# Shaping a minibinder against a Capnocytophaga MarR-type protein

The target is an HTH MarR-type domain-containing protein from Capnocytophaga, possibly a single domain of it. Its site is mostly helical, with hydrophobic patches bordered by charged side chains.

Target sequence: MIKNIDENLIQQLVNVYTNKGLSPIAAQILTYLRFDFSGKGVTFEQLQEALGVSKGSISLNLRTLIDKGFVIEFNKFNDRKRYFTQNSGYLPERLKSEIEKLEFEQQTIEKLADLFSKKETANPEILSTLQVHMALTRKITRILKESLAEL

The binder has 72 residues and three helices.

Starting sequence: QKMSKMEKLKKFFSKLAKVIKEFFKEFGLNDSIKKFLEKFQKFSQNSDDETNLMNGIEFLLDLIEIVLKEAQ

Modelled complex:
Amino acid sequence: MIKNIDENLIQQLVNVYTNKGLSPIAAQILTYLRFDFSGKGVTFEQLQEALGVSKGSISLNLRTLIDKGFVIEFNKFNDRKRYFTQNSGYLPERLKSEIEKLEFEQQTIEKLADLFSKKETANPEILSTLQVHMALTRKITRILKESLAEL
Amino acid sequence: QKMSKMEKLKKFFSKLAKVIKEFFKEFGLNDSIKKFLEKFQKFSQNSDDETNLMNGIEFLLDLIEIVLKEAQ
Repeated sequence: MIKNIDENLIQQLVNVYTNKGLSPIAAQILTYLRFDFSGKGVTFEQLQEALGVSKGSISLNLRTLIDKGFVIEFNKFNDRKRYFTQNSGYLPERLKSEIEKLEFEQQTIEKLADLFSKKETANPEILSTLQVHMALTRKITRILKESLAEL
Repeated sequence: QKMSKMEKLKKFFSKLAKVIKEFFKEFGLNDSIKKFLEKFQKFSQNSDDETNLMNGIEFLLDLIEIVLKEAQ
């Protein structure tokens, strides 16, 4: 694991990726690559050392990540080592997907807020929290849509 | 004047980072994530590498998923 990064944040990112259907080891590999700020790539040996798992497990999970398009393997000029980096993907497609998820989530939250507003015994702190959540979700969605239009 | 692709990406990065910080203020999220985001924002804004900036944006989108889950 990355030793200068909070372990709670690392675990939360791993959970994001396992919720997308990745194995725990694949999720850990992708999380490690997210923190590679050098942009120079990470070697197979660095991944093995960081995760402390078998060579076979690393190889299998890298294959999965490459096949799914999350990771790119490359070689450097006059360097025999295998390098891996995250695939930046196609940002407009990622943004469209995120917008769709946020709009669905917003519809769900709006239904809950409407339901709670009709209850005479509704907890006002819950309603206030839902309203703030809705406002921030709308702001995020607007930012993504504006950026997508510029790309 | 029209903005370059690099300037558009930096603008987008900044807007995302700001809204993530707003979630921290409203929901009292983990201080270690806040400190990391401040370091990360400084690093990414000073990058002349388009790939690093795009990777940074992808990372911020992942953080938004964390923040939204924590707000529930």

Nothing here has been measured: all structures and effects on binding are a model's predictions. Each design is made from, and compared with, the best so far, called the incumbent.

## K39Q, I64V and Q72L

What do K39Q, I64V and Q72L do together? The design ranks higher and becomes the incumbent. At the binder's tail, Gln72 only grazes the target, whereas Leu72 packs against target Ile109 and His133. Binder Val64 keeps the contact with target Ile140, and position 39 has no steady partner. The added hydrophobic packing may explain the gain, but no mutation is tested alone.

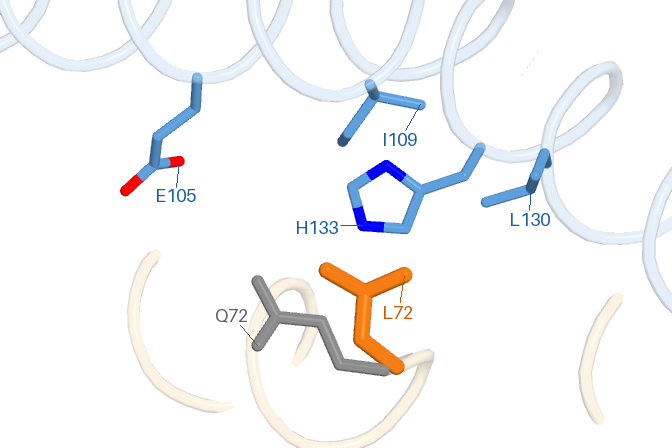
Q72L near target Glu105, Ile109 and His133, with the old side chain gray, the new one orange and target residues blue. Only one of the repeated predictions is pictured each time, with dashes for its possible hydrogen bonds; the discussion ignores those that don't recur across predictions.

## V19M and F40Q

How does the binder fare with V19M and F40Q? Predicted affinity decreases, so both are dropped. In helix 1, Met19 still meets target Lys139, Ile140 and Ile143; in helix 2, Gln40 still meets target Phe37. Their neighbours, however, lose target Leu9, His133 and Leu136. Longer methionine may shift the fit, and polar glutamine may suit an aromatic partner less well.

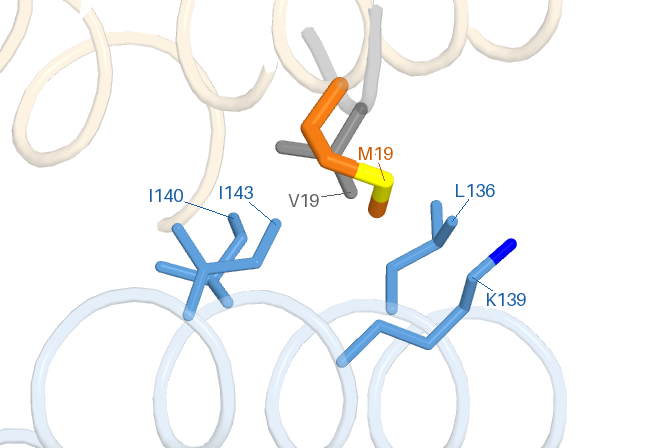
V19M beside target Lys139, Ile140 and Ile143.

## N30D and F59A

What follows from N30D with F59A? The rank is about the same, and the incumbent stays. Alanine in helix 3 gives up the ring's packing against target Leu13, Arg34, Phe35 and Phe37, while the binder's loop residue Asp30 gains a hydrogen bond to target Asn8. The contacts do not explain why so much lost packing is tolerated.

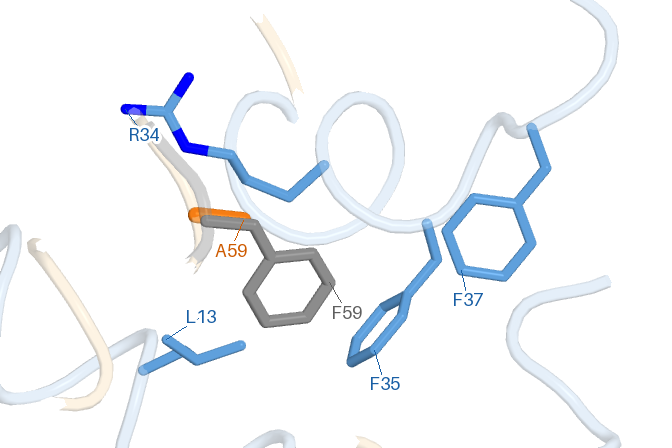
F59A among target Leu13, Arg34, Phe35 and Phe37.

## F43I and E58D

Do F43I and E58D alter the prediction? Hardly, and neither is kept. Binder Ile43 still rests on target Phe37. Binder Asp58 preserves the salt bridges to target Arg34 and Arg94, though it no longer reaches target Leu91. Both mutations retain their basic chemistry, which may be enough.

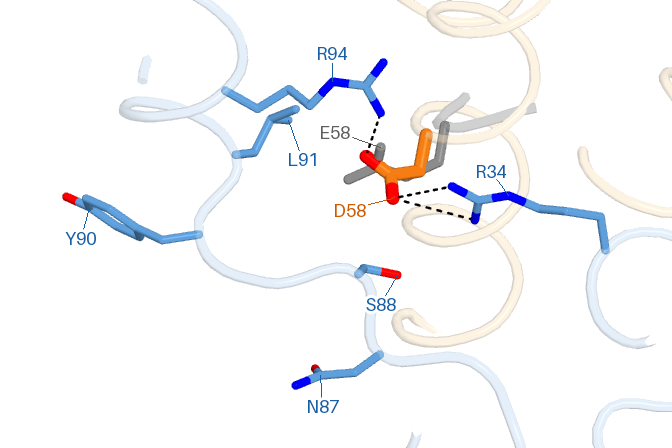
E58D near target Arg34, Ser88, Leu91 and Arg94.

## S32A, F36A and T51D

Where do S32A, F36A and T51D place the design? It ranks about level with the incumbent, which stays. The helix 2 alanines lose a hydrogen bond to target Asp6 and most of the ring's packing against target Leu9, Phe35 and Phe37. In helix 3, Asp51 turns a glancing contact with target Ser88 into a hydrogen bond. Gains and losses may cancel.

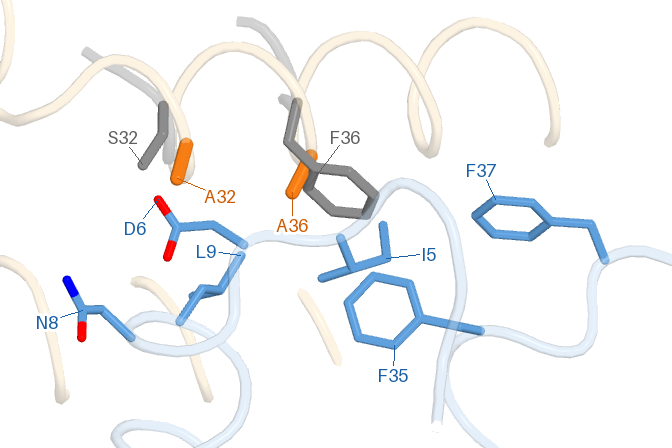
F36A and S32A near target Asp6, Leu9, Phe35 and Phe37.

## F40H, E58L and A71S

What happens with F40H, E58L and A71S? Predicted affinity holds steady, and none is adopted. Binder Leu58 gives up two salt bridges but packs against target Leu91 and Arg94. Binder Ser71 gains a hydrogen bond to target His133, while binder His40 largely lets go of target Phe37. Opposing effects could be hidden here.

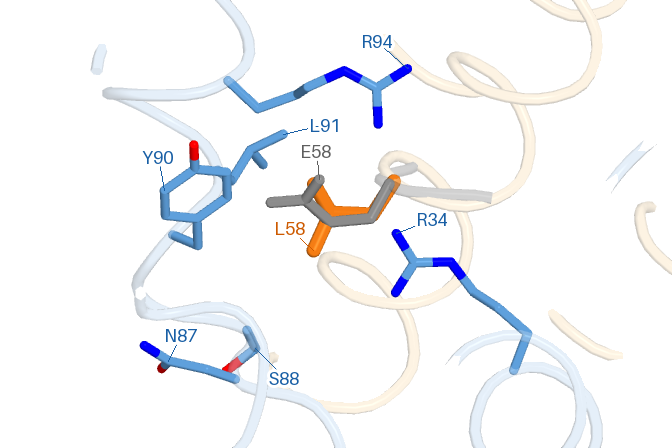
E58L beside target Arg34, Leu91 and Arg94.

## T51D and E58L

And if T51D and E58L are paired on their own? The modelled interface improves, making this the new incumbent. Binder Asp51 again hydrogen-bonds to target Ser88, and binder Leu58 trades salt bridges for nonpolar contact with target Leu91 and Arg94, whose long side chain offers a hydrocarbon surface. Binder Gln39 and Asn55 also gain hydrogen bonds to the target backbone, at Lys3 and Ser88 respectively.

Both mutations have appeared in neutral designs, where their companions may have masked a benefit. Neither can take sole credit.

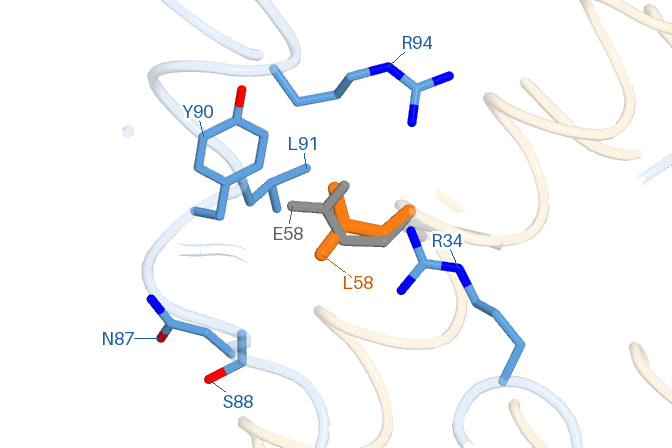
E58L with target Arg34, Ser88, Leu91 and Arg94.

## F12L, I33V and L68K

How do F12L, I33V and L68K compare with the incumbent? They rank about equally and are set aside. Binder Leu12 loses the ring's reach to target Ile143 and Leu144, while binder Lys68 adds a salt bridge to target Glu105 and packing against target Leu102 and His133, perhaps in compensation. Binder position 33 remains marginal.

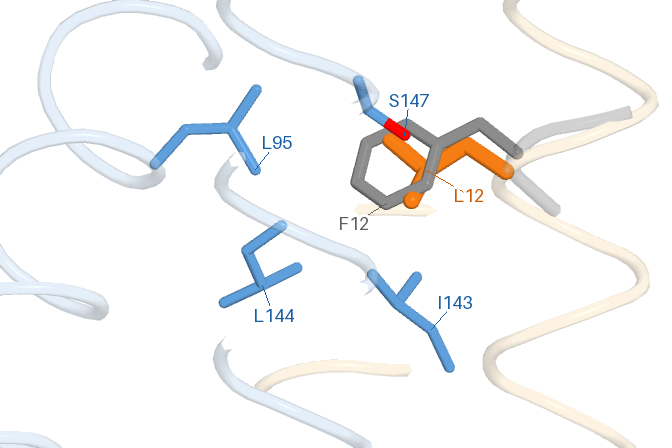
F12L among target Leu95, Ile143, Leu144 and Ser147.

## D31E and F43V

What is the effect of D31E with F43V? Predicted affinity is essentially unchanged, so the incumbent stands. Neither acid at binder position 31 has a steady partner. Binder Val43 loses target Ile2 and Phe37, suggesting that the ring's contacts here are dispensable.

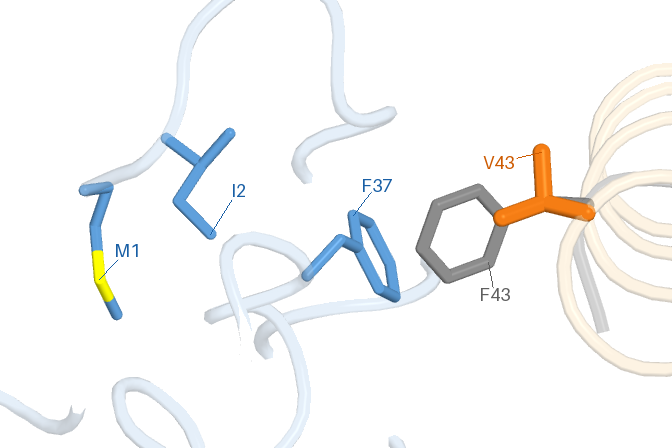
F43V near target Met1, Ile2 and Phe37.

## S32A and F43V

Does F43V behave differently alongside S32A? The rank again scarcely moves, and neither is carried forward. Binder Val43 only brushes target Ile2, and binder Ala32 lacks the hydroxyl that bonds to target Asp6. These two helix 2 contacts appear to contribute little.

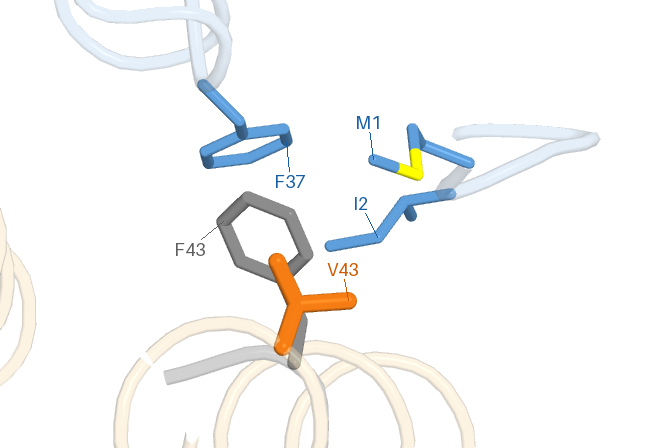
F43V with target Met1, Ile2 and Phe37.

## K15Q, N30D and E65D

What comes of K15Q, N30D and E65D? The modelled interface is about as good as before, and the incumbent remains. Binder Asp65 loses packing against target Val16 and Glu98 but keeps salt bridges to target Lys20, Arg94 and Lys101, so charge may matter more than length. Binder Gln15 retains target Ile143, and binder Asp30 hydrogen-bonds to target Asn8.

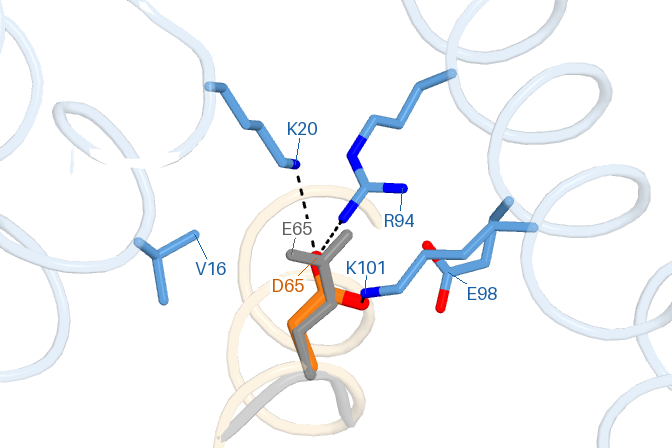
E65D among target Val16, Lys20, Arg94, Glu98 and Lys101.

## F43Y, I66S and A71N

How does a design with F43Y, I66S and A71N rank? Lower, and it is discarded. Binder Ile66 packs against target Gln12, Leu13 and Val16, a patch that small, polar serine scarcely reaches. Binder Tyr43 adds a hydrogen bond to the backbone of target Phe37, and position 71 stays peripheral. Lost hydrophobic cover is a plausible cause, though not an isolated one.

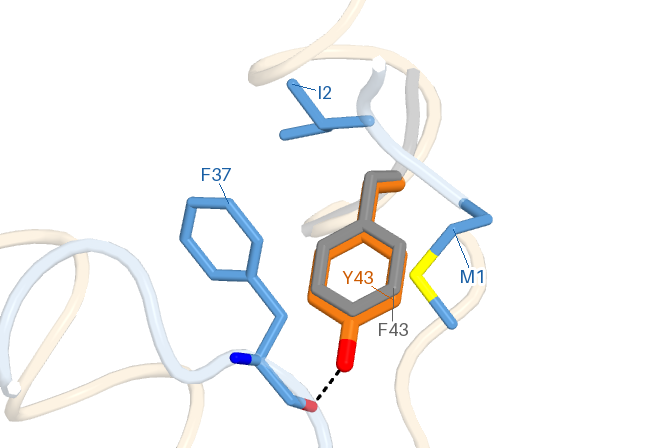
F43Y beside target Met1, Ile2 and Phe37.

## E26F, S32H and K69Y

What do three new rings, E26F, S32H and K69Y, bring? Predicted affinity stays much the same, and none is retained. Binder His32 exchanges a hydrogen bond to target Asp6 for one to target Gln12 and packs more widely. Binder Phe26 keeps target Val132 but loses target Leu136, and binder Tyr69 finds no steady partner. Bulk alone seems to offer little here.

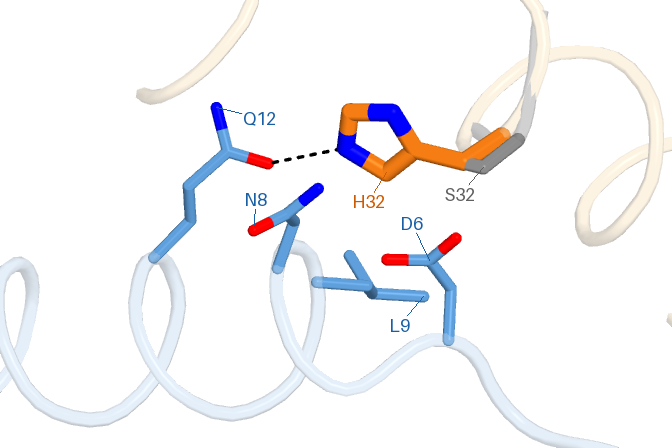
S32H near target Asp6, Asn8, Leu9 and Gln12.

## V19K, F23W and E70T

What happens under V19K, F23W and E70T? The modelled interface deteriorates, and the incumbent stays. Binder Lys19 loses target Lys139 and Ile140, while the larger Trp23 extends to target Ile143. Binder Glu22 loses its salt bridge to target Lys139, and binder Thr70 drops the hydrogen bond to target Gln12. A positive charge on a hydrophobic patch beside another lysine is probably unfavorable, but all three mutations may contribute.

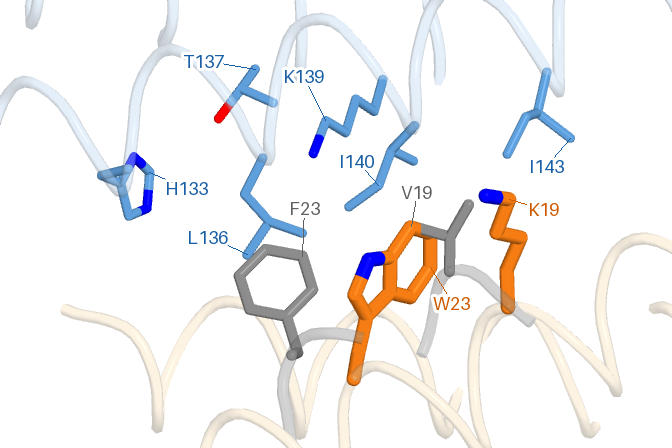
F23W and V19K against target Leu136, Lys139, Ile140 and Ile143.

## K15Q and E26A

Do K15Q and E26A shift the ranking? Not appreciably, so both are left behind. Binder Gln15 lies against target Ile143 as lysine does, while binder Ala26 only skims target Val132 and Leu136. Neither helix 1 charge appears essential.

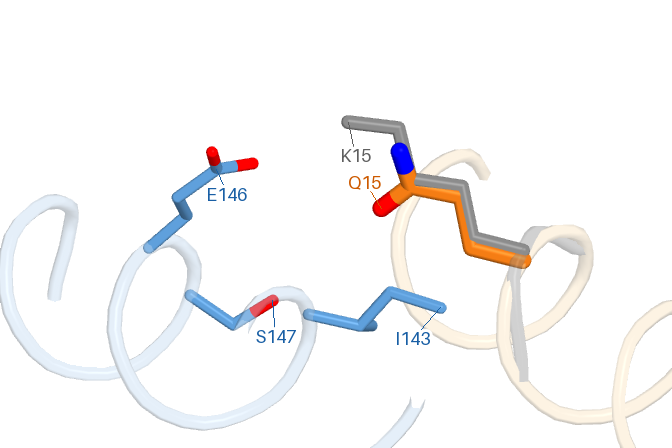
K15Q near target Ile143, Glu146 and Ser147.

## L16V and D51E

Where does L16V with D51E land? About even with the incumbent, which holds its place. Binder Val16 settles against target Ile140, but other helix 1 residues lose packing. Binder Glu51 touches target Ser88 without the hydrogen bond, which cautions against treating that bond as decisive.

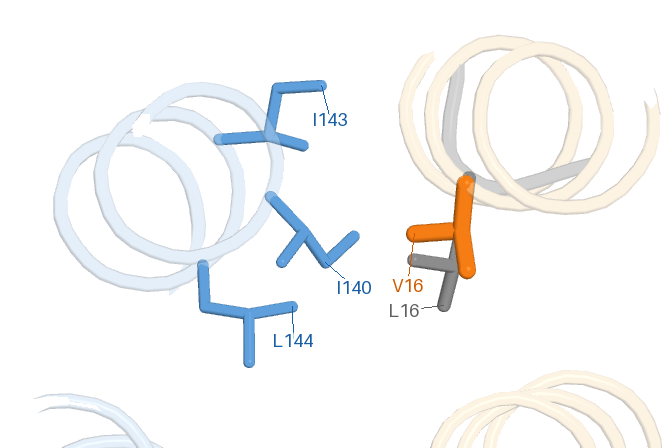
L16V beside target Ile140, Ile143 and Leu144.

## K8L and I57W

How does the binder respond to K8L and I57W? Predicted affinity changes little, and neither is kept. Binder Leu8 packs against target Glu150 and Leu151. Binder Trp57 reaches beyond target Leu91 to target Leu95, Leu144 and Ser147, but binder Phe12 loses target Leu95, Ile143 and Leu144. Tryptophan seems mainly to take over surface that is already covered.

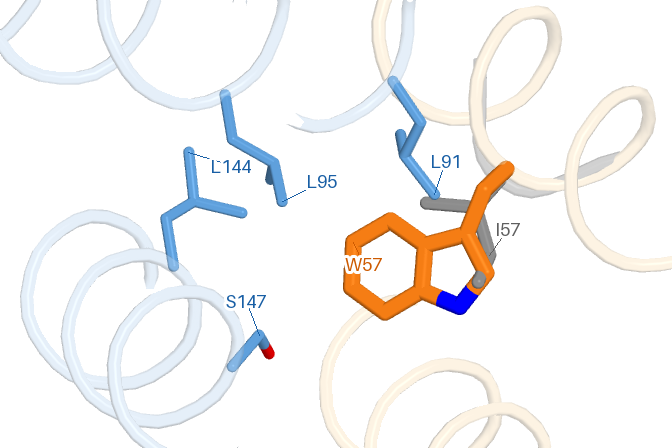
I57W among target Leu91, Leu95, Leu144 and Ser147.

## F27I, F36Y and A71L

What results from F27I, F36Y and A71L? The design ranks lower and is dropped. Binder Ile27 loses target Val132 and His133, although binder Leu71 now packs there. Binder Tyr36 leaves target Ile2, Leu9, Phe35 and Phe37 for target Ile5, perhaps because its hydroxyl fits that nonpolar cluster poorly. Since an earlier design tolerates alanine at position 36, lost packing there is unlikely to be the whole explanation.

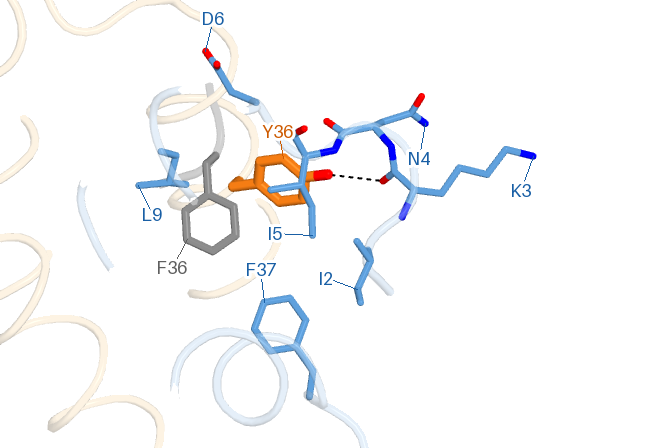
F36Y near target Ile2, Ile5, Leu9 and Phe37.

## The resulting design

The best design carries K39Q, T51D, E58L, I64V and Q72L. It ranks far higher than the start, and its interface is predicted with confidence.

Final sequence: QKMSKMEKLKKFFSKLAKVIKEFFKEFGLNDSIKKFLEQFQKFSQNSDDEDNLMNGILFLLDLVEIVLKEAL

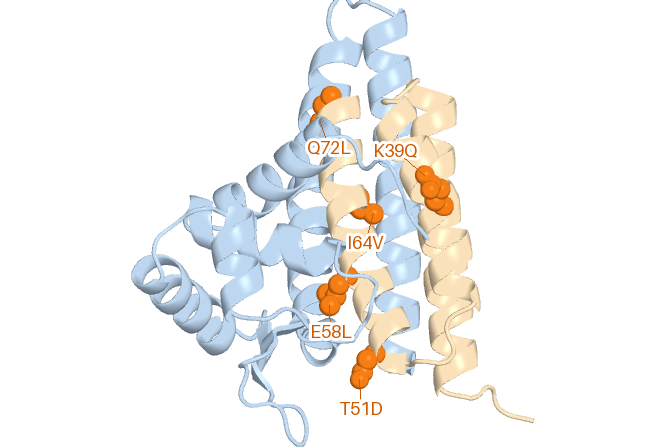
The final complex, with the target pale blue, the binder pale orange and side chains that differ from the start as orange spheres.

## What this target wants from a binder

Along binder helix 3, the predictions favor hydrophobic packing interspersed with acids. Binder Leu58, against target Leu91 and Arg94, is favored together with binder Asp51 beside target Ser88. Binder Ile66 covers target Leu13 and Val16, and binder Leu72, introduced with Gln39 and Val64, meets target His133. Binder Asp62 and Glu65 face the target's basic cluster of Lys20, Arg34, Arg94 and Lys101; either acid serves at 65, while 62 is untested.

On binder helix 1, the favored pattern is compact, nonpolar Val19 with Phe12, Phe23 and Phe27, lining the target helix from Val132 to Ser147. Helix 2 lays phenylalanines against target Ile2 and Phe37, though binder positions 32 and 43 accept smaller side chains.

The predictions disfavor designs with long or charged residues at binder position 19, serine at 66, or F27I, F36Y and A71L together, although each warning rests on combined mutations. Added bulk brings no clear predicted gain where it merely displaces a neighbour's contacts.